# Mutating a nanobody against a histidine kinase domain

The target is a histidine kinase domain-containing protein from Cyanophyceae.

Target sequence: MENAARSQLIYESKGVVYALPIEVENHLLRIGQEALTNAIKYANASQILVELMYDNAQCLLCVKDDGQGFGVGNISSLDGFGLLGMSERAEQIGAQLTIQSQPGQGTEIVVIFNRE

Starting nanobody, numbered sequentially along the chain: EVQLVESGGGLVQPGGSLRLSCAASGVTFSDYDAGWFRQAPGKGREFVATHEDYFGKDRTNYADSVKGRFTISRDNAGNSVYLQMNSLRAEDTAVYYCLFGKGFSPRYGVGDNYWGQGTQVTVSS

The predicted pose of the binder on its target:
């Protein structure tokens, strides 16, 4: 039997959902999918949280895990996680992408889109 | 009713220290992450520090402008959060607000957070 570690995947949504331009929604979805794929495939996490929050000014998407993490300071080694592609997608819609990761401390990816 | 009460602000010389406290009532503090924001005159609110639960482990975050000088800490009883402010500078002058929230709300100041009334910190010779 091939043992794939199973992470508990938790979805949370907060605030009153509103529509965004379709290109914004598509880019957010792609970022979320890539971040989630990285957590499932590489984090060896017990828990993965995907969280979406809406308020009057901003839409935030967070994907975080309690897995093995990595050193963010070595950006050239991060290409294999699709981080440059995620950053490019965020830039294309004017969103802010934040990545926090250190070895042994999990990984957190947050995308903030301002509605203005 | 939830109330957050800050204390410990005041007038201090450059290079001095202050310890801010925030006491929560009407809420189970351990259910929330905690943080500090500040607002100088004529500026927007600025993130200072958070103390958060990250999958059952404590994680602290700091604005670059305060790293190495400020330390956030949390009472083991879970009802108070503190900000130890060392090596204070004139640019630290602001009203300091504590907040409680869940998820990434405290770090970004977004969503439904509980906010304190603020305590003034003035750094002047």
């Amino acid at each position: 039997m091939e043992n794939a570690a199973r992470s508990q995947l938790i979805y949370e949504s907060k605030g009153v959902v509103y529509a965004l331009p379709i290109e914004v929604e598509n880019h957010l979805l792609r970022i979320g999918q890539e971040a989630l794929t990285n957590a499932i495939k590489y984090a060896n996490a017990s828990q993965i949280l995907v969280e979406l929050m809406y308020d009057n000014a901003q839409c935030l998407l967070c994907v975080k895990d309690d897995g093995q993490g990595f050193g963010v300071g070595n950006i050239s080694s991060l290409d294999g996680f699709g981080l440059l592609g995620m950053s490019e997608r965020a830039e294309q819609i004017g969103a802010q992408l934040t990545i926090q990761s250190q070895p042994g401390q999990g990984t957190e990816i947050v995308v903030i889109f301002n509605r203005e | 009713e939830v109330q957050l009460v800050e204390s410990g602000g005041g007038l201090v010389q450059p290079g001095g220290s202050l310890r801010l406290s925030c006491a929560a009532s009407g809420v189970t503090f351990s259910d929330y992450d905690a943080g500090w924001f500040r607002q100088a005159p004529g500026k927007g609110r600025e993130f200072v520090a958070t103390h958060e639960d990250y999958f059952g482990k404590d994680r602290t975050n700091y604005a670059d402008s305060v790293k190495g000088r400020f330390t956030i800490s949390r009472d083991n009883a879970g009802n108070s959060v503190y900000l130890q402010m060392n090596s204070l500078r004139a640019e630290d002058t602001a009203v300091y607000y504590c907040l409680f929230g869940k998820g990434f709300s405290p770090r970004y100041g977004v969503g439904d957070n509980y906010w304190g009334q603020g305590t003034q910190v003035t750094v002047s010779s």

All structures and binding effects here come from computation rather than measurement.

## CDR3 and the target's strands

Q: The binder's S105, in CDR3, makes no steady contact with the target. What does S105E do?

A: Predicted affinity holds level, so the starting design remains the parent, the best design so far. The glutamate forms a salt bridge with target K64 and packs on L60, but sits near the negative E51 and E108. Binder F104 loses target C62, and binder G111 loses its backbone hydrogen bond to D55. These changes probably cancel.

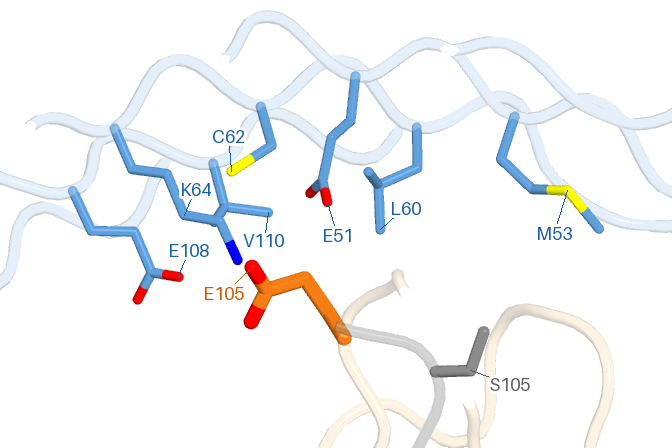
S105E near target E51, L60, K64 and E108, with the old side chain gray, the new one orange and target residues blue. Here and below, any dashes link polar atoms that lie close in one sampled model; the text counts only contacts that most of the models share.

Q: The binder's V110 packs against target M53, Q58 and L60. What happens when V110A trims it?

A: There is little predicted change, and the parent stays. Alanine keeps only L60, suggesting that valine's other contacts add little here.

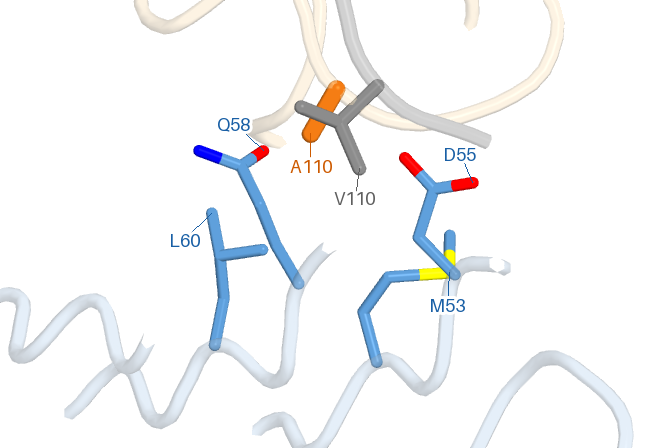
V110A beside target M53, Q58 and L60.

Q: What if V110Y puts a large ring where that valine meets M53, Q58 and L60?

A: Predicted affinity decreases, and the mutation is dropped. The design has no reliable modelled pose. Since alanine fits, tyrosine may simply be too bulky.

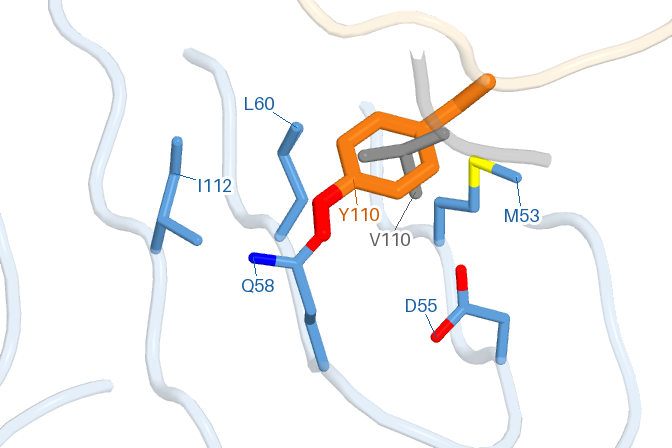
V110Y with target M53, Q58, L60 and I112.

## CDR2 around target K64 and E108

Q: Binder Y54 packs on target K64, D65 and E108 and hydrogen-bonds to the backbone of D65 and T107. How does Y54T fare?

A: It brings a large predicted loss and is discarded. The binder can no longer be placed with confidence. Threonine has a hydroxyl too, but probably lacks the reach and flat surface to stand in for tyrosine.

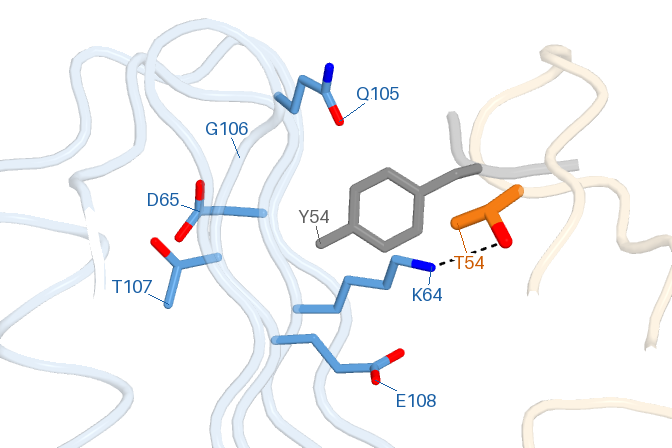
Y54T near target K64, D65, T107 and E108.

Q: Binder K57 has no lasting contact with the target. Does K57S matter?

A: Predicted affinity barely moves, and the parent is unchanged. Serine finds no partner either, while binder Y54 stops packing on target E108. The lysine's charge appears dispensable.

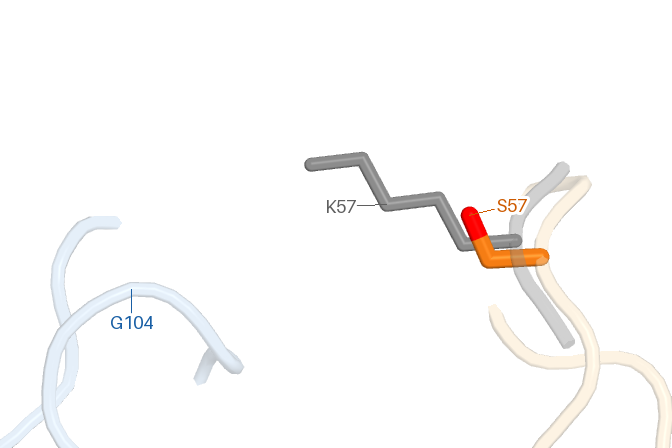
K57S near target G104.

Q: Binder F55 lies against target Q47, L49, K64, D65 and D66. What comes of adding a hydroxyl with F55Y?

A: Predicted affinity decreases sharply, so phenylalanine stays. No trustworthy pose emerges. The site may lack room for the hydroxyl, or bury it without a hydrogen-bond partner.

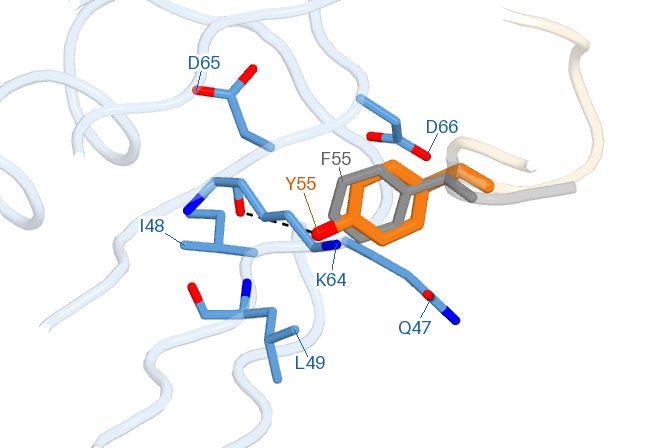
F55Y among target Q47, L49, K64, D65 and D66.

Q: Binder Y54 touches two acidic target residues, D65 and E108, as well as K64. What about a positive charge, Y54K?

A: The predicted loss is large, and the design is set aside. Its pose is uncertain. Any attraction to the acids seems unable to replace the ring's packing and the backbone hydrogen bonds.

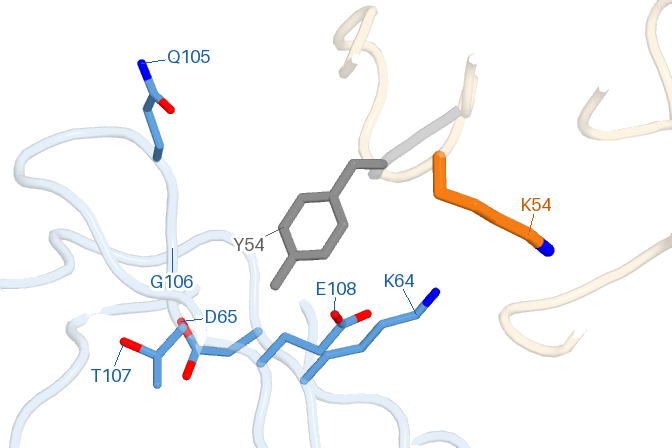
Y54K laid onto the earlier design's pose, near target K64, D65 and E108.

Q: Binder F55 also has acidic neighbours, target D65 and D66, alongside Q47, L49 and K64. How does F55K compare?

A: Predicted affinity decreases steeply, and the parent stands. No dependable pose is found. Burying a charge beside target L49 and K64 is probably costly, and the ring's broad surface is gone.

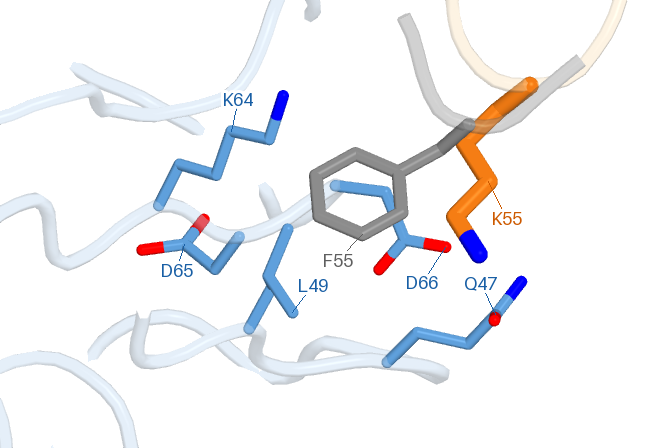
F55K laid onto the earlier design's pose, near target L49, K64, D65 and D66.

Q: Binder R59 forms a salt bridge with target E108. What happens when R59K presents the same charge on a shorter side chain?

A: The prediction is essentially unchanged, and arginine stays. Lysine makes no steady contact, binder Y54 loses its packing on E108, and the framework's N61 loses its hydrogen bond to target Q100. These contacts seem secondary, perhaps because binder R107 also pairs with E108.

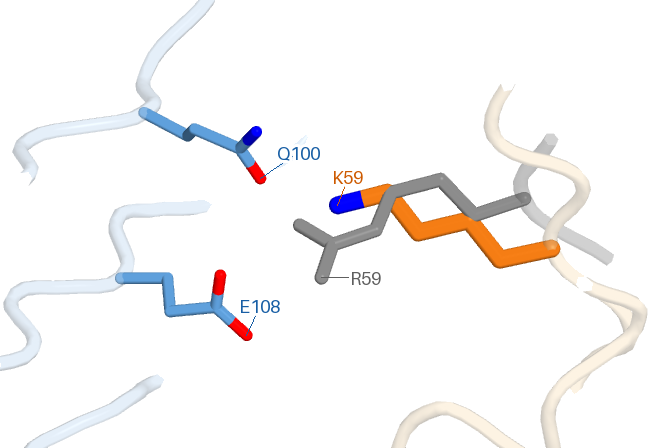
R59K beside target Q100 and E108.

Q: F55V offers a smaller hydrophobic group to the phenylalanine's partners, target Q47, L49, K64, D65 and D66. What follows?

A: A large predicted loss follows, and valine is rejected. The binder's placement becomes uncertain. Taken with tyrosine and lysine, this suggests that the site needs both the size and the nonpolar character of phenylalanine.

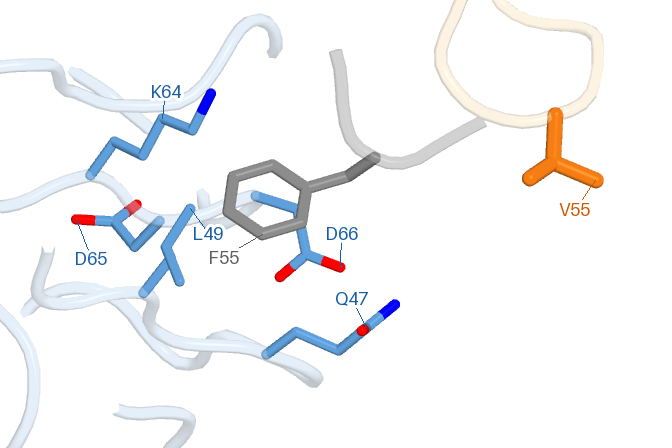
F55V laid onto the earlier design's pose, near target Q47, L49 and K64.

## Within the CDR3 loop

Q: Binder P106 has no steady target contact. What is the effect of P106L?

A: Predicted affinity increases, and this design becomes the parent. Leucine makes no steady contact either. Binder F104 gains packing on the target's V110, while two hydrogen bonds disappear, from binder R107 to target Q100 and from binder G111 to target D55. The contacts do not readily explain the gain, though removing proline's backbone constraint may let the loop settle differently.

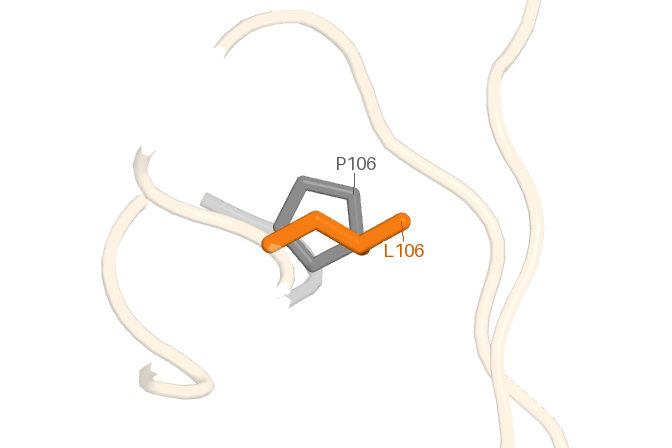
P106L, with no target residue close enough to be drawn.

## The aromatic pair in CDR2

Q: On the new parent, Y54L replaces the tyrosine that packs on target K64 and bonds to the backbone of D65 and T107. How does leucine do?

A: It gives a large predicted loss and is not kept. The modelled complex is unreliable. Like threonine and lysine, leucine cannot supply a flat ring tipped with a hydroxyl, which is probably what this site needs.

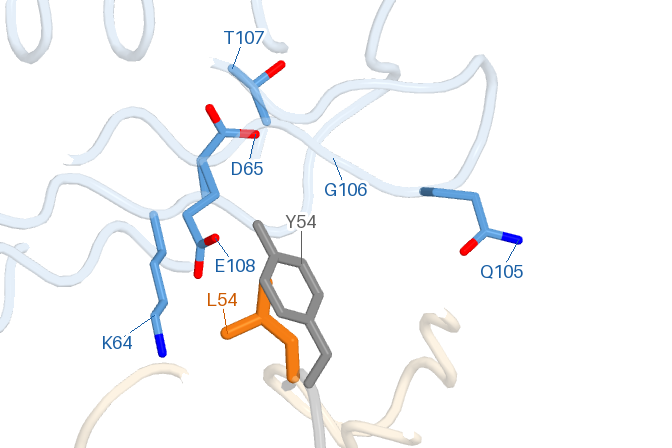
Y54L near target K64, D65, T107 and E108.

Q: With P106L in place, what does F55K do where the ring meets target Q47, L49 and K64?

A: Predicted affinity again decreases greatly, leaving the parent as it is. The pose is once more uncertain, so the CDR3 mutation does not appear to relieve the dependence on binder F55.

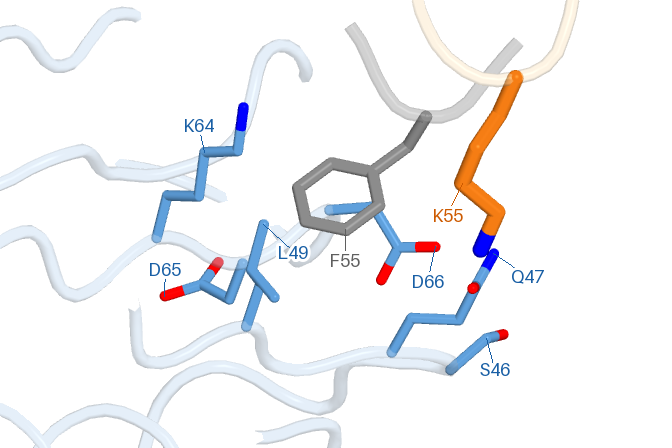
F55K laid onto the earlier design's pose, beside target Q47, L49, K64 and D66.

## CDR3 around target M53

Q: Binder F104 packs on the target's E51, M53, L60, C62 and V110. What does F104Y bring?

A: It brings a predicted loss, so F104 remains. Tyrosine hydrogen-bonds to E51 but loses the target's V110, and binder Y108 comes off target L60. The new polar bond probably fails to repay the disturbed hydrophobic packing.

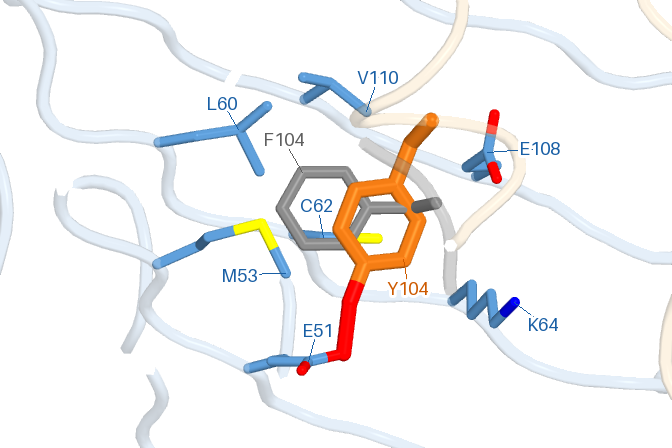
F104Y among target E51, M53, L60, C62 and V110.

Q: In this parent, binder S105 just grazes target M53. What does S105E do now?

A: This time there is a predicted gain, and the mutation joins P106L in the parent. The glutamate packs on target K14 and forms a salt bridge with it. It remains near the negative E51, but is no longer close to E108. P106L may have repositioned the loop so that the same charge finds better surroundings.

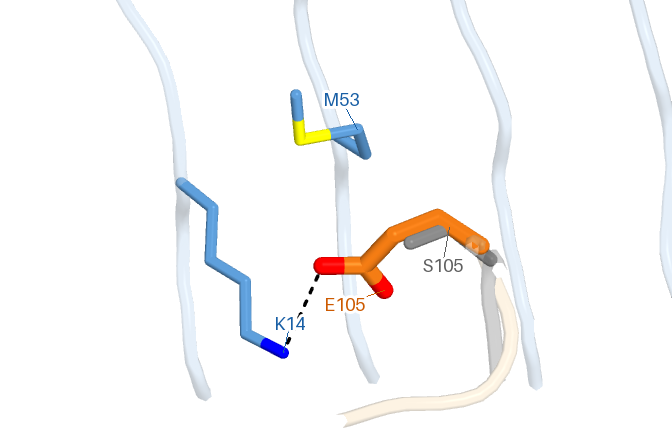
S105E beside target K14 and M53.

Q: The binder's V110 now packs on target D55. How does V110A fare in this setting?

A: Predicted affinity increases, and the design becomes the parent. Alanine still touches D55, and binder G111 regains its backbone hydrogen bond to that residue. The smaller side chain probably lets the backbone approach. That bond was already present in the starting design, which may be why the same mutation made no difference there.

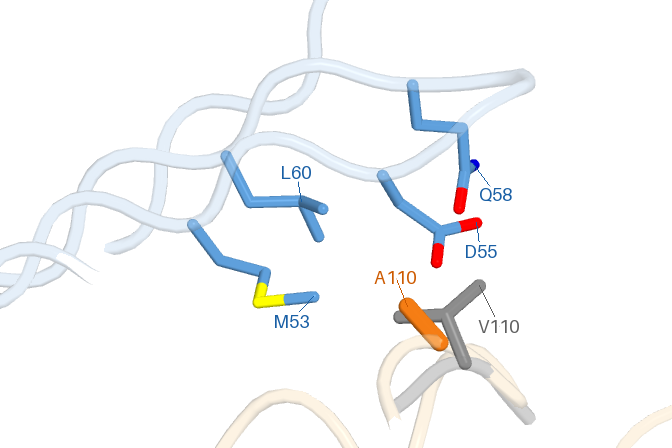
V110A near target M53, D55, Q58 and L60.

Q: Binder G103 only brushes target K14. What happens when G103E puts another acid near that lysine?

A: The result is a large predicted loss, and glycine is retained. The new glutamate packs on target M53, while binder E105 loses both M53 and its K14 salt bridge and moves near the negative E108. Binder F104 loses the target's V110. New hydrogen bonds from binder R107 and Y108 to target Q100 and T98 apparently cannot compensate. The loop may need glycine's small size or flexibility.

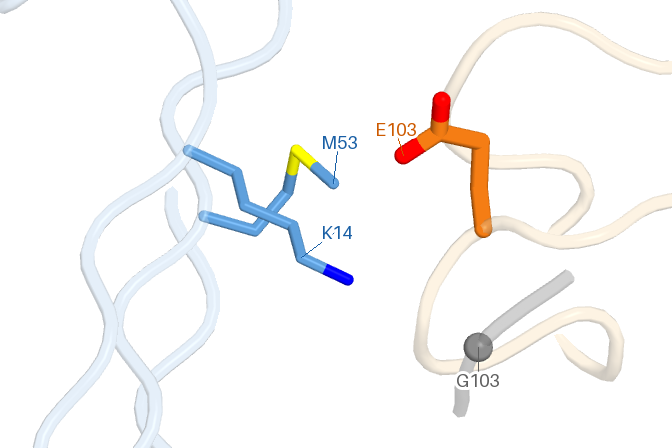
G103E with the old binder laid onto the new pose, near target K14 and M53.

## What the target wants

The best design carries S105E, P106L and V110A. It shows a large predicted gain over the start, with a confidently modelled interface.

Final sequence: EVQLVESGGGLVQPGGSLRLSCAASGVTFSDYDAGWFRQAPGKGREFVATHEDYFGKDRTNYADSVKGRFTISRDNAGNSVYLQMNSLRAEDTAVYYCLFGKGFELRYGAGDNYWGQGTQVTVSS

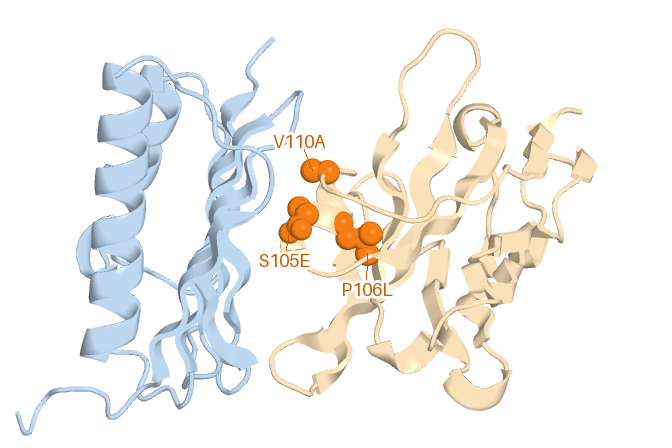
The final complex, with the target pale blue, the binder pale orange and the side chains that differ from the start as orange spheres.

The predictions favor two aromatic anchors in CDR2: tyrosine at binder position 54, bonding to the backbone of target D65 and T107, and phenylalanine at 55, against target L49 and its neighbours. Every replacement tried at either position causes a large predicted loss.

In CDR3, they favor phenylalanine at 104 on the patch formed by the target's L60, C62 and V110, with the untested binder Y108 packing alongside. Leucine at 106 helps without a steady contact of its own. With it in place, glutamate at 105 pairs with target K14, and alanine then suits position 110 beside target D55. Binder R59 and R107 meet target E108, although lysine is tolerated at 59, as is serine at 57.

The predictions argue against an added hydroxyl on binder F55 or F104, a bulky ring at 110, and glutamate in place of G103. They also favor revisiting neutral mutations once a neighbouring part of the loop has changed.